# Mutations in a minibinder against a lipoyl-binding domain

A leucine in a loop near the C-terminus offered a hydrophobic foothold on the target, a lipoyl-binding domain-containing protein from Acidobacteriota. All structures and binding effects described here were computed, not measured.

Target sequence, possibly one domain of the protein: MAIEEGAIATILRVPKSGGIPTTKVRVVRWFKKEGSKVTQGEPVVELETDKVNYELDSPAAGILLKIVAAVDAEVPVGDPLGCIGRLGETLPEF

Starting minibinder, 86 residues: SNLVKFSKKEAKKMADKLRKLGEPEVAEIVLMGADYSAEVQKNMLANVYADARKEGTMSEDGLKALKDFLREKFGGDEEVIKILNN

A model of the two together, with the target as the first chain:
């Protein structure tokens, strides 16, 4: 396992959905626990809008280092849900 | 959950033990893990243990030391106990 210091973990954010504008989502469930290994493209959290539920995929491989938005949290589009990184990477400020 | 994270002092002590047992890579993981939440510490190290046992990449003494540490710190967690007893 490679350990890199000084790099900053990737923030997982609520994406802007296409079509009908959505301003916020609700966290329905997390599929992964803090400390779990994730692969790029793997579903990590289920989000609810006023129209549909959808699964958000991890943008990167690594470890789910922090969950910022707990289940039932309402999170504006663009806001952090959590962060994913390698061991030793700095947690961003939220 | 009411998990209690291990401290930097505890991590250093365990890392020193692992280094003496010939496991410097696992020792570094324990040290770096000290800066994260108890949930990260638990899940990360339990996976290291499970992978090492499956692949035979740690000595018996090293594997036992890691097992004992996980039981001491996280032995109240059902998932950890399943992994350690497997």
């Amino acid at each position: 396992m490679a350990i890199e210091e000084g790099a900053i973990a990737t923030i997982l954010r609520v994406p802007k959905s296409g079509g009908i504008p959505t301003t916020k989502v609700r966290v329905v469930r997390w599929f992964k626990k803090e400390g779990s290994k994730v692969t790029q493209g793997e579903p990590v959290v289920e989000l609810e809008t006023d129209k549909v539920n959808y699964e958000l995929d991890s943008p990167a491989a690594g470890i789910l280092l922090k969950i910022v938005a707990a289940v039932d949290a309402e999170v504006p589009v663009g806001d952090p849900l959590g962060c994913i990184g390698r061991l030793g990477e700095t947690l961003p400020e939220f | 959950s009411n998990l209690v994270k291990f401290s930097k002092k505890e991590a250093k002590k365990m890392a020193d033990k692992l280094r003496k047992l010939g496991e410097p890579e696992v020792a570094e993981i324990v040290l770096m893990g000290a800066d994260y939440s108890a949930e990260v510490q638990k899940n990360m190290l339990a996976n290291v243990y499970a992978d090492a046992r499956k692949e035979g990449t740690m000595s018996e003494d090293g594997l036992k030391a890691l097992k004992d540490f996980l039981r001491e710190k996280f032995g109240g967690d059902e998932e950890v106990i399943k992994i350690l007893n497997n």

That target leucine, Leu87, was surrounded by the binder's Ile29, Met32, Tyr36 and Met44. Nearby, binder helix 3 lay against the target's Lys33–Lys37 loop and Leu65, a strand residue. Each variant was made from and compared with the current lead, the best design up to that point.

(1) Y36Q with N43K was predicted to make the binder bind worse. Tyr36, in a binder loop, had rested against target Leu65, Leu87 and Leu91 and hydrogen-bonded to the backbone of Gly88 and Glu89. Asn43, in binder helix 3, had bonded to the backbone of target Glu34. The variant could not be placed reliably, and neither mutation could be singled out.

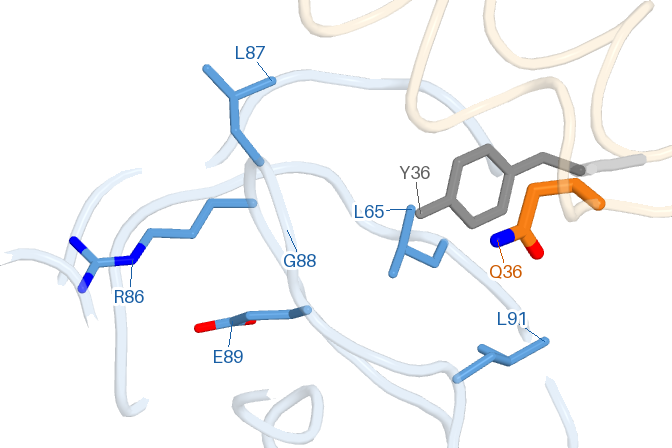
Y36Q, with the old side chain gray, the new one orange, and target residues including Leu65, Leu87 and Leu91 blue. These views use one predicted model apiece and draw its polar contacts as dashes; the description keeps to bonds found in a majority of the models.

(2) With M32Q applied, predicted binding was reduced. Met32, in binder helix 2, had contacted target Ile3 and Leu87. Glutamine's placement was uncertain, but its polar amide may have suited these hydrophobic partners less well.

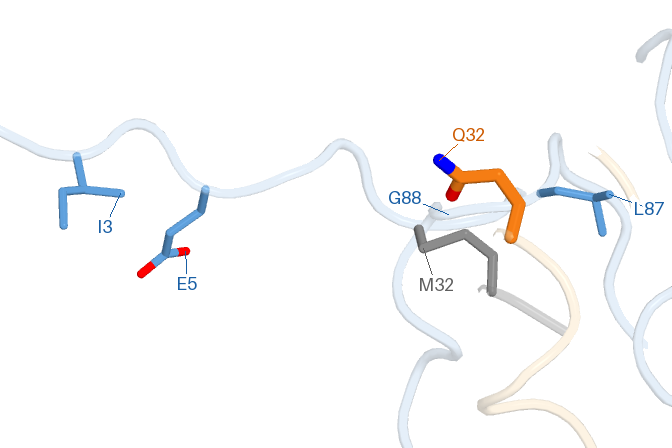
M32Q beside target Ile3, Glu5, Leu87 and Gly88.

(3) M32Y greatly strengthened the modelled interface. Tyrosine kept the contacts with target Ile3 and Leu87 and added packing and a hydrogen bond with Glu5, while binder Met44 reached target Met1. A broad ring with a polar tip plausibly suited this hydrophobic patch and its charged edge. M32Y was carried forward.

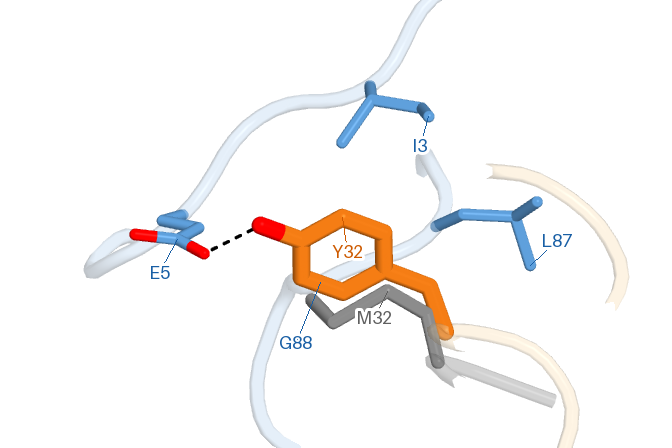
M32Y beside target Ile3, Glu5, Leu87 and Gly88.

(4) Y32S with V40I produced much looser predicted binding than the current lead. No dependable pose emerged. Serine removed the newly gained ring, and isoleucine enlarged a helix 3 side chain that had fitted against target Glu34, Gly35 and Leu65. The effect of V40I alone remained unknown.

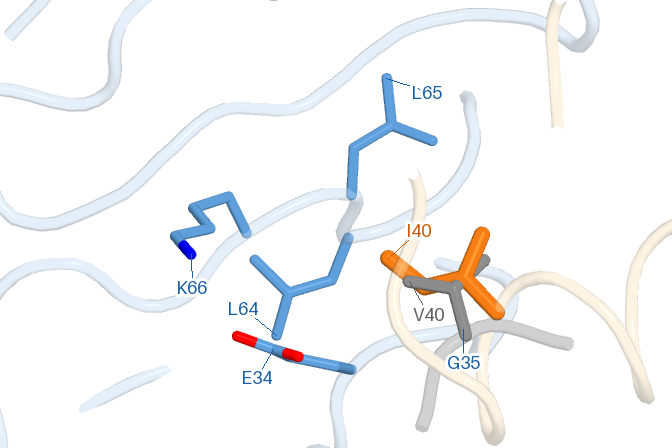
V40I among target Glu34, Gly35, Leu64, Leu65 and Lys66.

(5) E39T with M44A was predicted to make binding far worse. On binder helix 3, Glu39 had touched target Glu34, and Met44 had reached target Met1, Gly35 and Leu87. Losing methionine's reach may have contributed, although the new complex was too uncertain to show this.

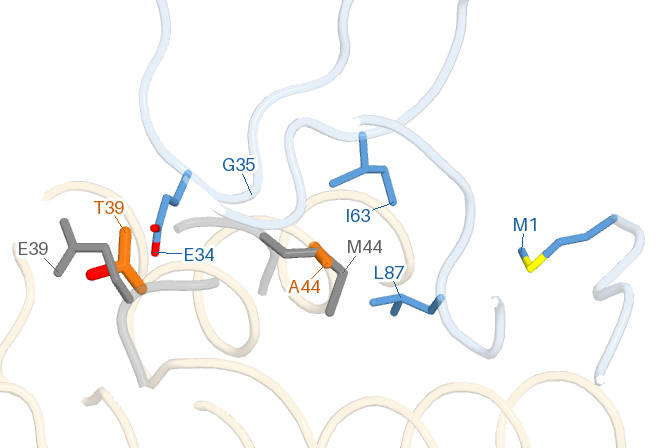
M44A and E39T with target Met1, Glu34, Gly35, Ile63 and Leu87.

(6) With M44A alone, predicted binding was reduced. Alanine only grazed target Gly35 and Leu87. Binder Ile29 also lost its packing against target Met1 and Leu87, as did binder Tyr32 against target Glu5. A new salt bridge from binder Asp51 to target Lys37 apparently did not make up for the sparser packing.

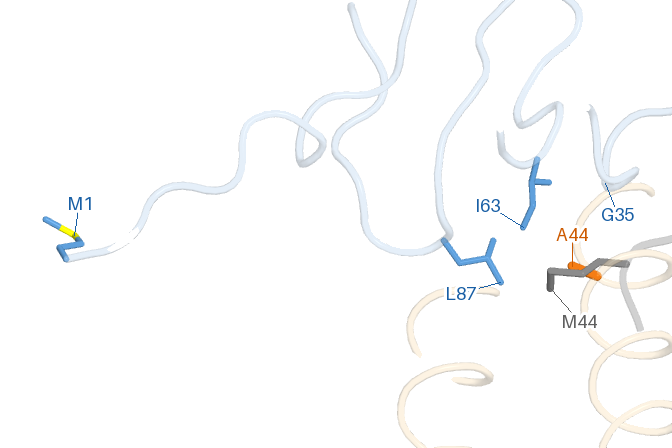
M44A with target Met1, Gly35, Ile63 and Leu87.

(7) N47E strengthened the modelled interface. Asn47, in binder helix 3, had made no lasting contact, whereas glutamate hydrogen-bonded to the backbone of target Lys37. The longer side chain probably brought an acceptor within reach of the loop. N47E joined M32Y in the current lead.

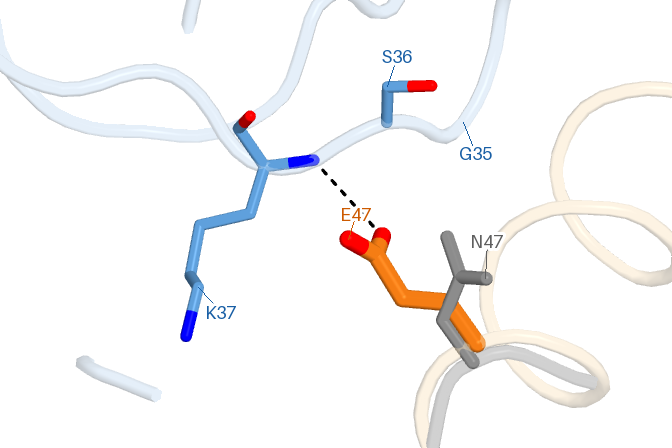
N47E next to target Gly35, Ser36 and Lys37.

(8) Y36S with V40Q produced much looser predicted binding. Binder Tyr36 and Val40 had both contacted target Leu65, with the tyrosine also covering Leu87. The polar replacements likely removed this hydrophobic cover, but their positions were unreliable and their separate effects unknown.

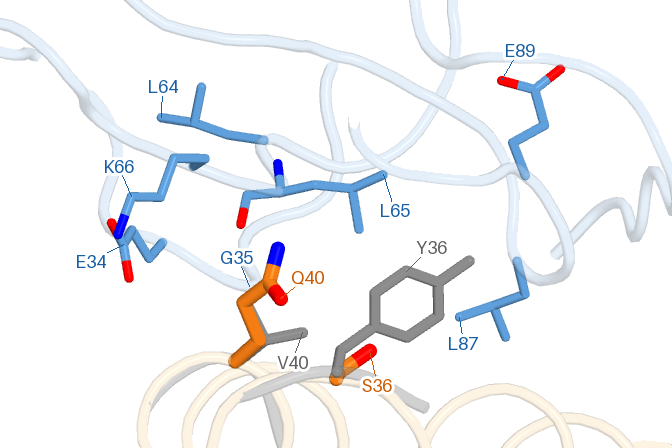
Y36S and V40Q laid onto the earlier pose, with target residues including Glu34, Leu65 and Leu87.

(9) Y32S alone was predicted to make binding far worse. The binder's tyrosine had spanned target Ile3, Glu5, Leu87 and Gly88, while serine touched only Leu87 and made no bond to Glu5. Serine was probably too short for this patch.

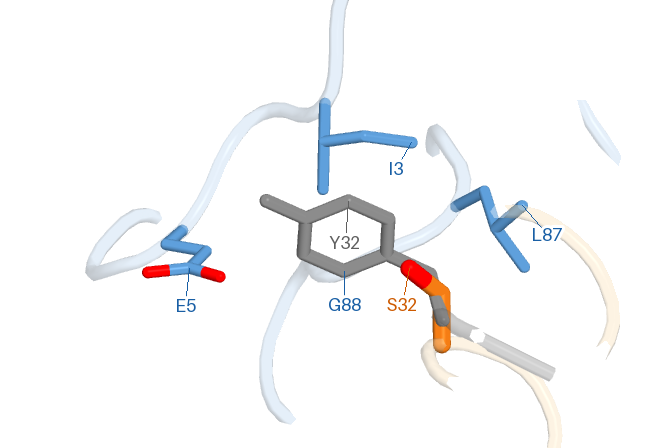
Y32S beside target Ile3, Glu5, Leu87 and Gly88.

(10) With N43D applied, predicted binding was sharply reduced. Binder Asn43 had lain against target Lys33 and Gly35 and hydrogen-bonded to the Glu34 backbone. Aspartate has nearly the same shape but is charged and cannot donate a side-chain hydrogen bond. Either difference could have mattered, and no trustworthy pose distinguished them.

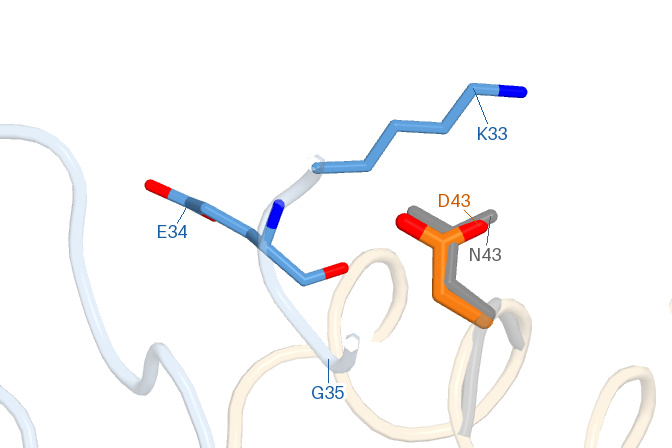
N43D laid onto the earlier pose, with target Lys33, Glu34 and Gly35.

(11) E39L greatly weakened the modelled interface. Binder Glu39 had only brushed target Glu34, and the variant's placement was unresolved. The contacts did not explain so large a loss.

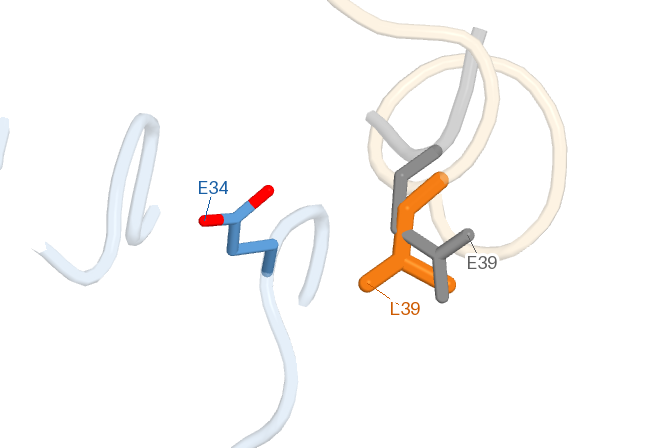
E39L near target Glu34.

(12) Y32K produced predicted binding about equivalent to that of the current lead. Lysine contacted only target Leu87, giving up Ile3, Glu5 and Gly88, so the contacts did not account for the result. Its long, positively charged side chain may have been favorable near acidic target residues such as Glu5. The current lead kept tyrosine.

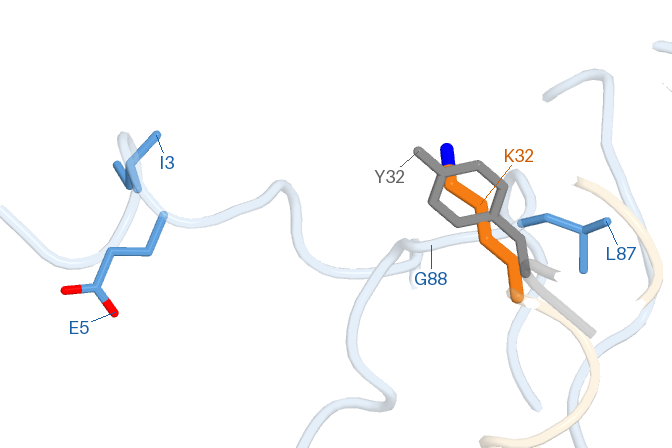
Y32K beside target Ile3, Glu5, Leu87 and Gly88.

(13) V4K with E39T was predicted to make the binder bind better. Position 4, in a binder loop, had no persistent target contact before or after, and Thr39 merely grazed target Glu34, as glutamate had. Binder Tyr36 lost its backbone hydrogen bonds to the target, and Met44 lost contact with target Leu87. The contacts thus did not explain the gain, though the added net positive charge may have helped. Both mutations were carried forward, their separate contributions unknown.

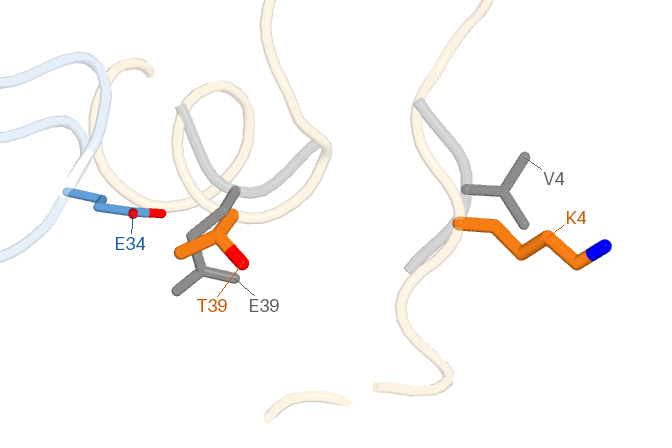
E39T and V4K, shown with target Glu34.

(14) With N43H and E79D applied, predicted binding was greatly reduced. Histidine preserved asparagine's contacts, including the bond to the backbone of target Glu34. In binder helix 5, Asp79 lost the salt bridge that the longer glutamate had made with target Lys33. That loss was a plausible cause, but a cost from histidine could not be excluded.

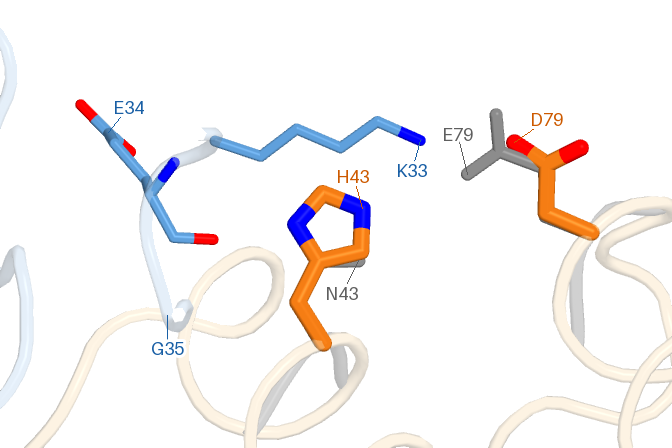
N43H and E79D with target Lys33, Glu34 and Gly35.

(15) G33L greatly weakened the modelled interface. Gly33, in binder helix 2, had made no stable contact, whereas leucine reached target Leu87. Binder Tyr36 and Ser37 also gained contacts, but Glu47 lost its bond to the backbone of target Lys37. The extra bulk may have disturbed how the helices sat together.

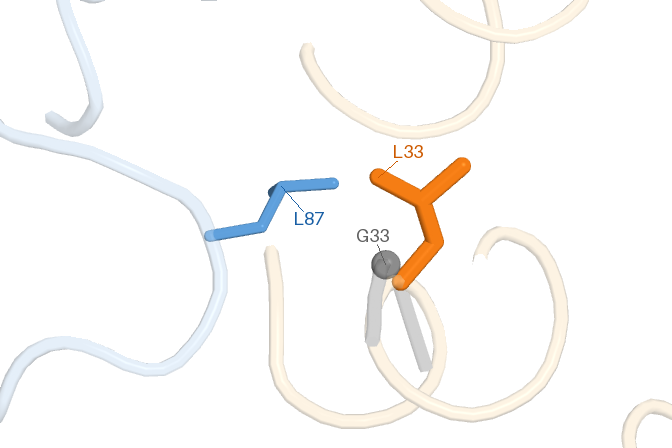
G33L next to target Leu87.

(16) Y32L produced much looser predicted binding. In the current lead, Tyr32 touched target Ile3, Leu87 and Gly88, and leucine retained only Leu87. Binder Tyr36 regained its bonds to the target backbone without offsetting the loss. Hydrophobicity alone appeared insufficient at position 32.

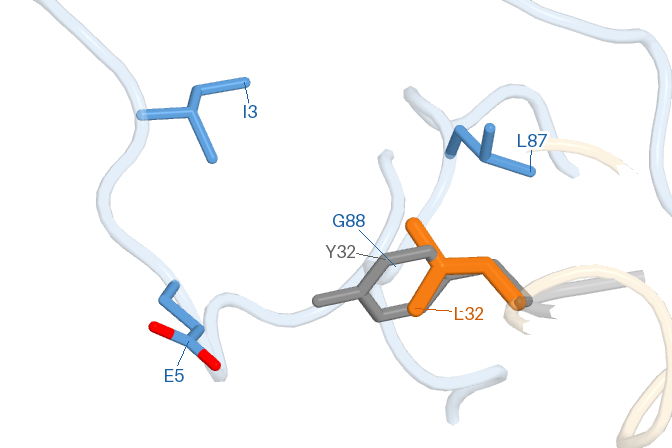
Y32L beside target Ile3, Glu5, Leu87 and Gly88.

(17) Y32V was predicted to make binding far worse. The binder shifted, and valine met target Gly88 and Glu89, leaving Ile3 and Leu87. Binder Tyr36 gained backbone bonds and traded target Leu87 for Leu91, while Val40 and Asn43 lost target Gly35 and Lys33, respectively. The short, branched side chain seemed unable to support the earlier arrangement.

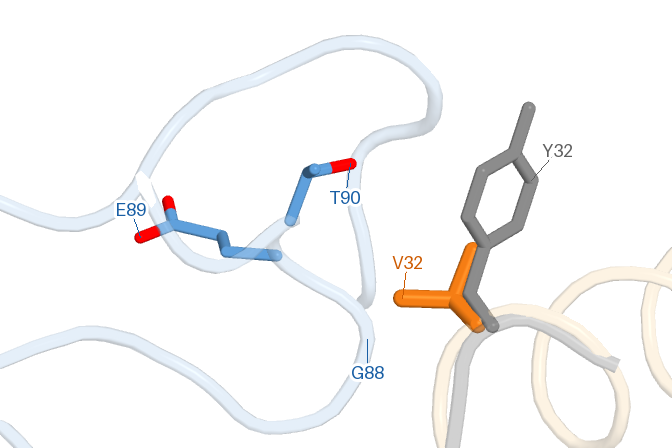
Y32V with target Gly88, Glu89 and Thr90, the old binder laid onto the new pose.

(18) With N43L applied, predicted binding was sharply reduced. Leucine is close to asparagine in size, but its side chain cannot hydrogen-bond to the backbone of target Glu34. Although the pose was uncertain, this result and N43D together suggested a need for a donor at binder position 43.

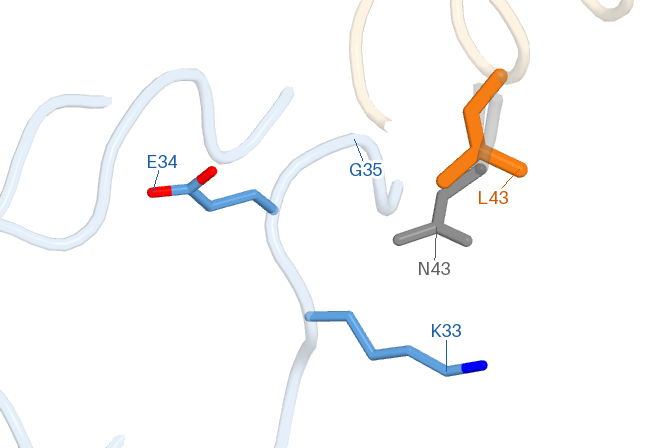
N43L with target Lys33, Glu34 and Gly35.

(19) Y32E greatly weakened the modelled interface. Glutamate kept contact with target Leu87 but lost Ile3 and Gly88. Since lysine had been tolerated with the same contact in an earlier lead, repulsion from target Glu5 or Glu89 was a possible cause.

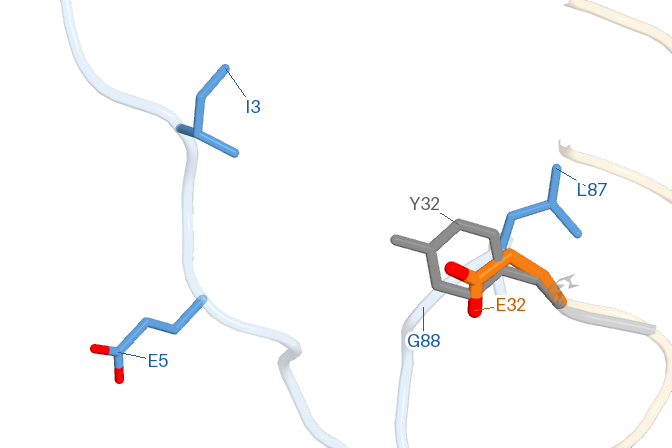
Y32E beside target Ile3, Glu5, Leu87 and Gly88.

The best design overall was variant 13, which carried V4K, M32Y, E39T and N47E. It was predicted to bind far better than the starting design, with a confidently modelled interface.

Final sequence: SNLKKFSKKEAKKMADKLRKLGEPEVAEIVLYGADYSATVQKNMLAEVYADARKEGTMSEDGLKALKDFLREKFGGDEEVIKILNN

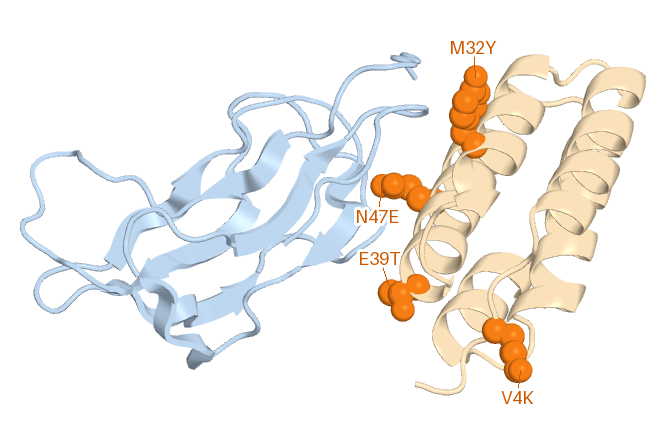
The final complex, with the target pale blue, the binder pale orange and side chains that differ from the start as orange spheres.

The predictions favored a binder that covered target Leu87 and Leu65 with hydrophobic side chains, supplied here by Ile29, Tyr32, Tyr36 and Val40. At binder position 32, tyrosine was preferred and lysine tolerated, whereas methionine, glutamine, serine, leucine, valine and glutamate fared worse. Position 44 favored methionine's length over alanine, and in the final design it reached target Gly35 and Ile63.

Along the target's Lys33–Lys37 loop, the predictions favored well-placed polar groups on the binder: a donor such as Asn43 for the Glu34 backbone, Glu47 for the Lys37 backbone and probably Glu79 for a salt bridge with Lys33. Support for binder Tyr36, Val40 and Glu79, as for Lys4 and Thr39, came only from paired mutations, and Ile29 was never varied. The predictions argued against leucine at binder positions 33 and 39, aspartate or leucine at 43, and replacing Tyr36 and Val40 together with polar residues.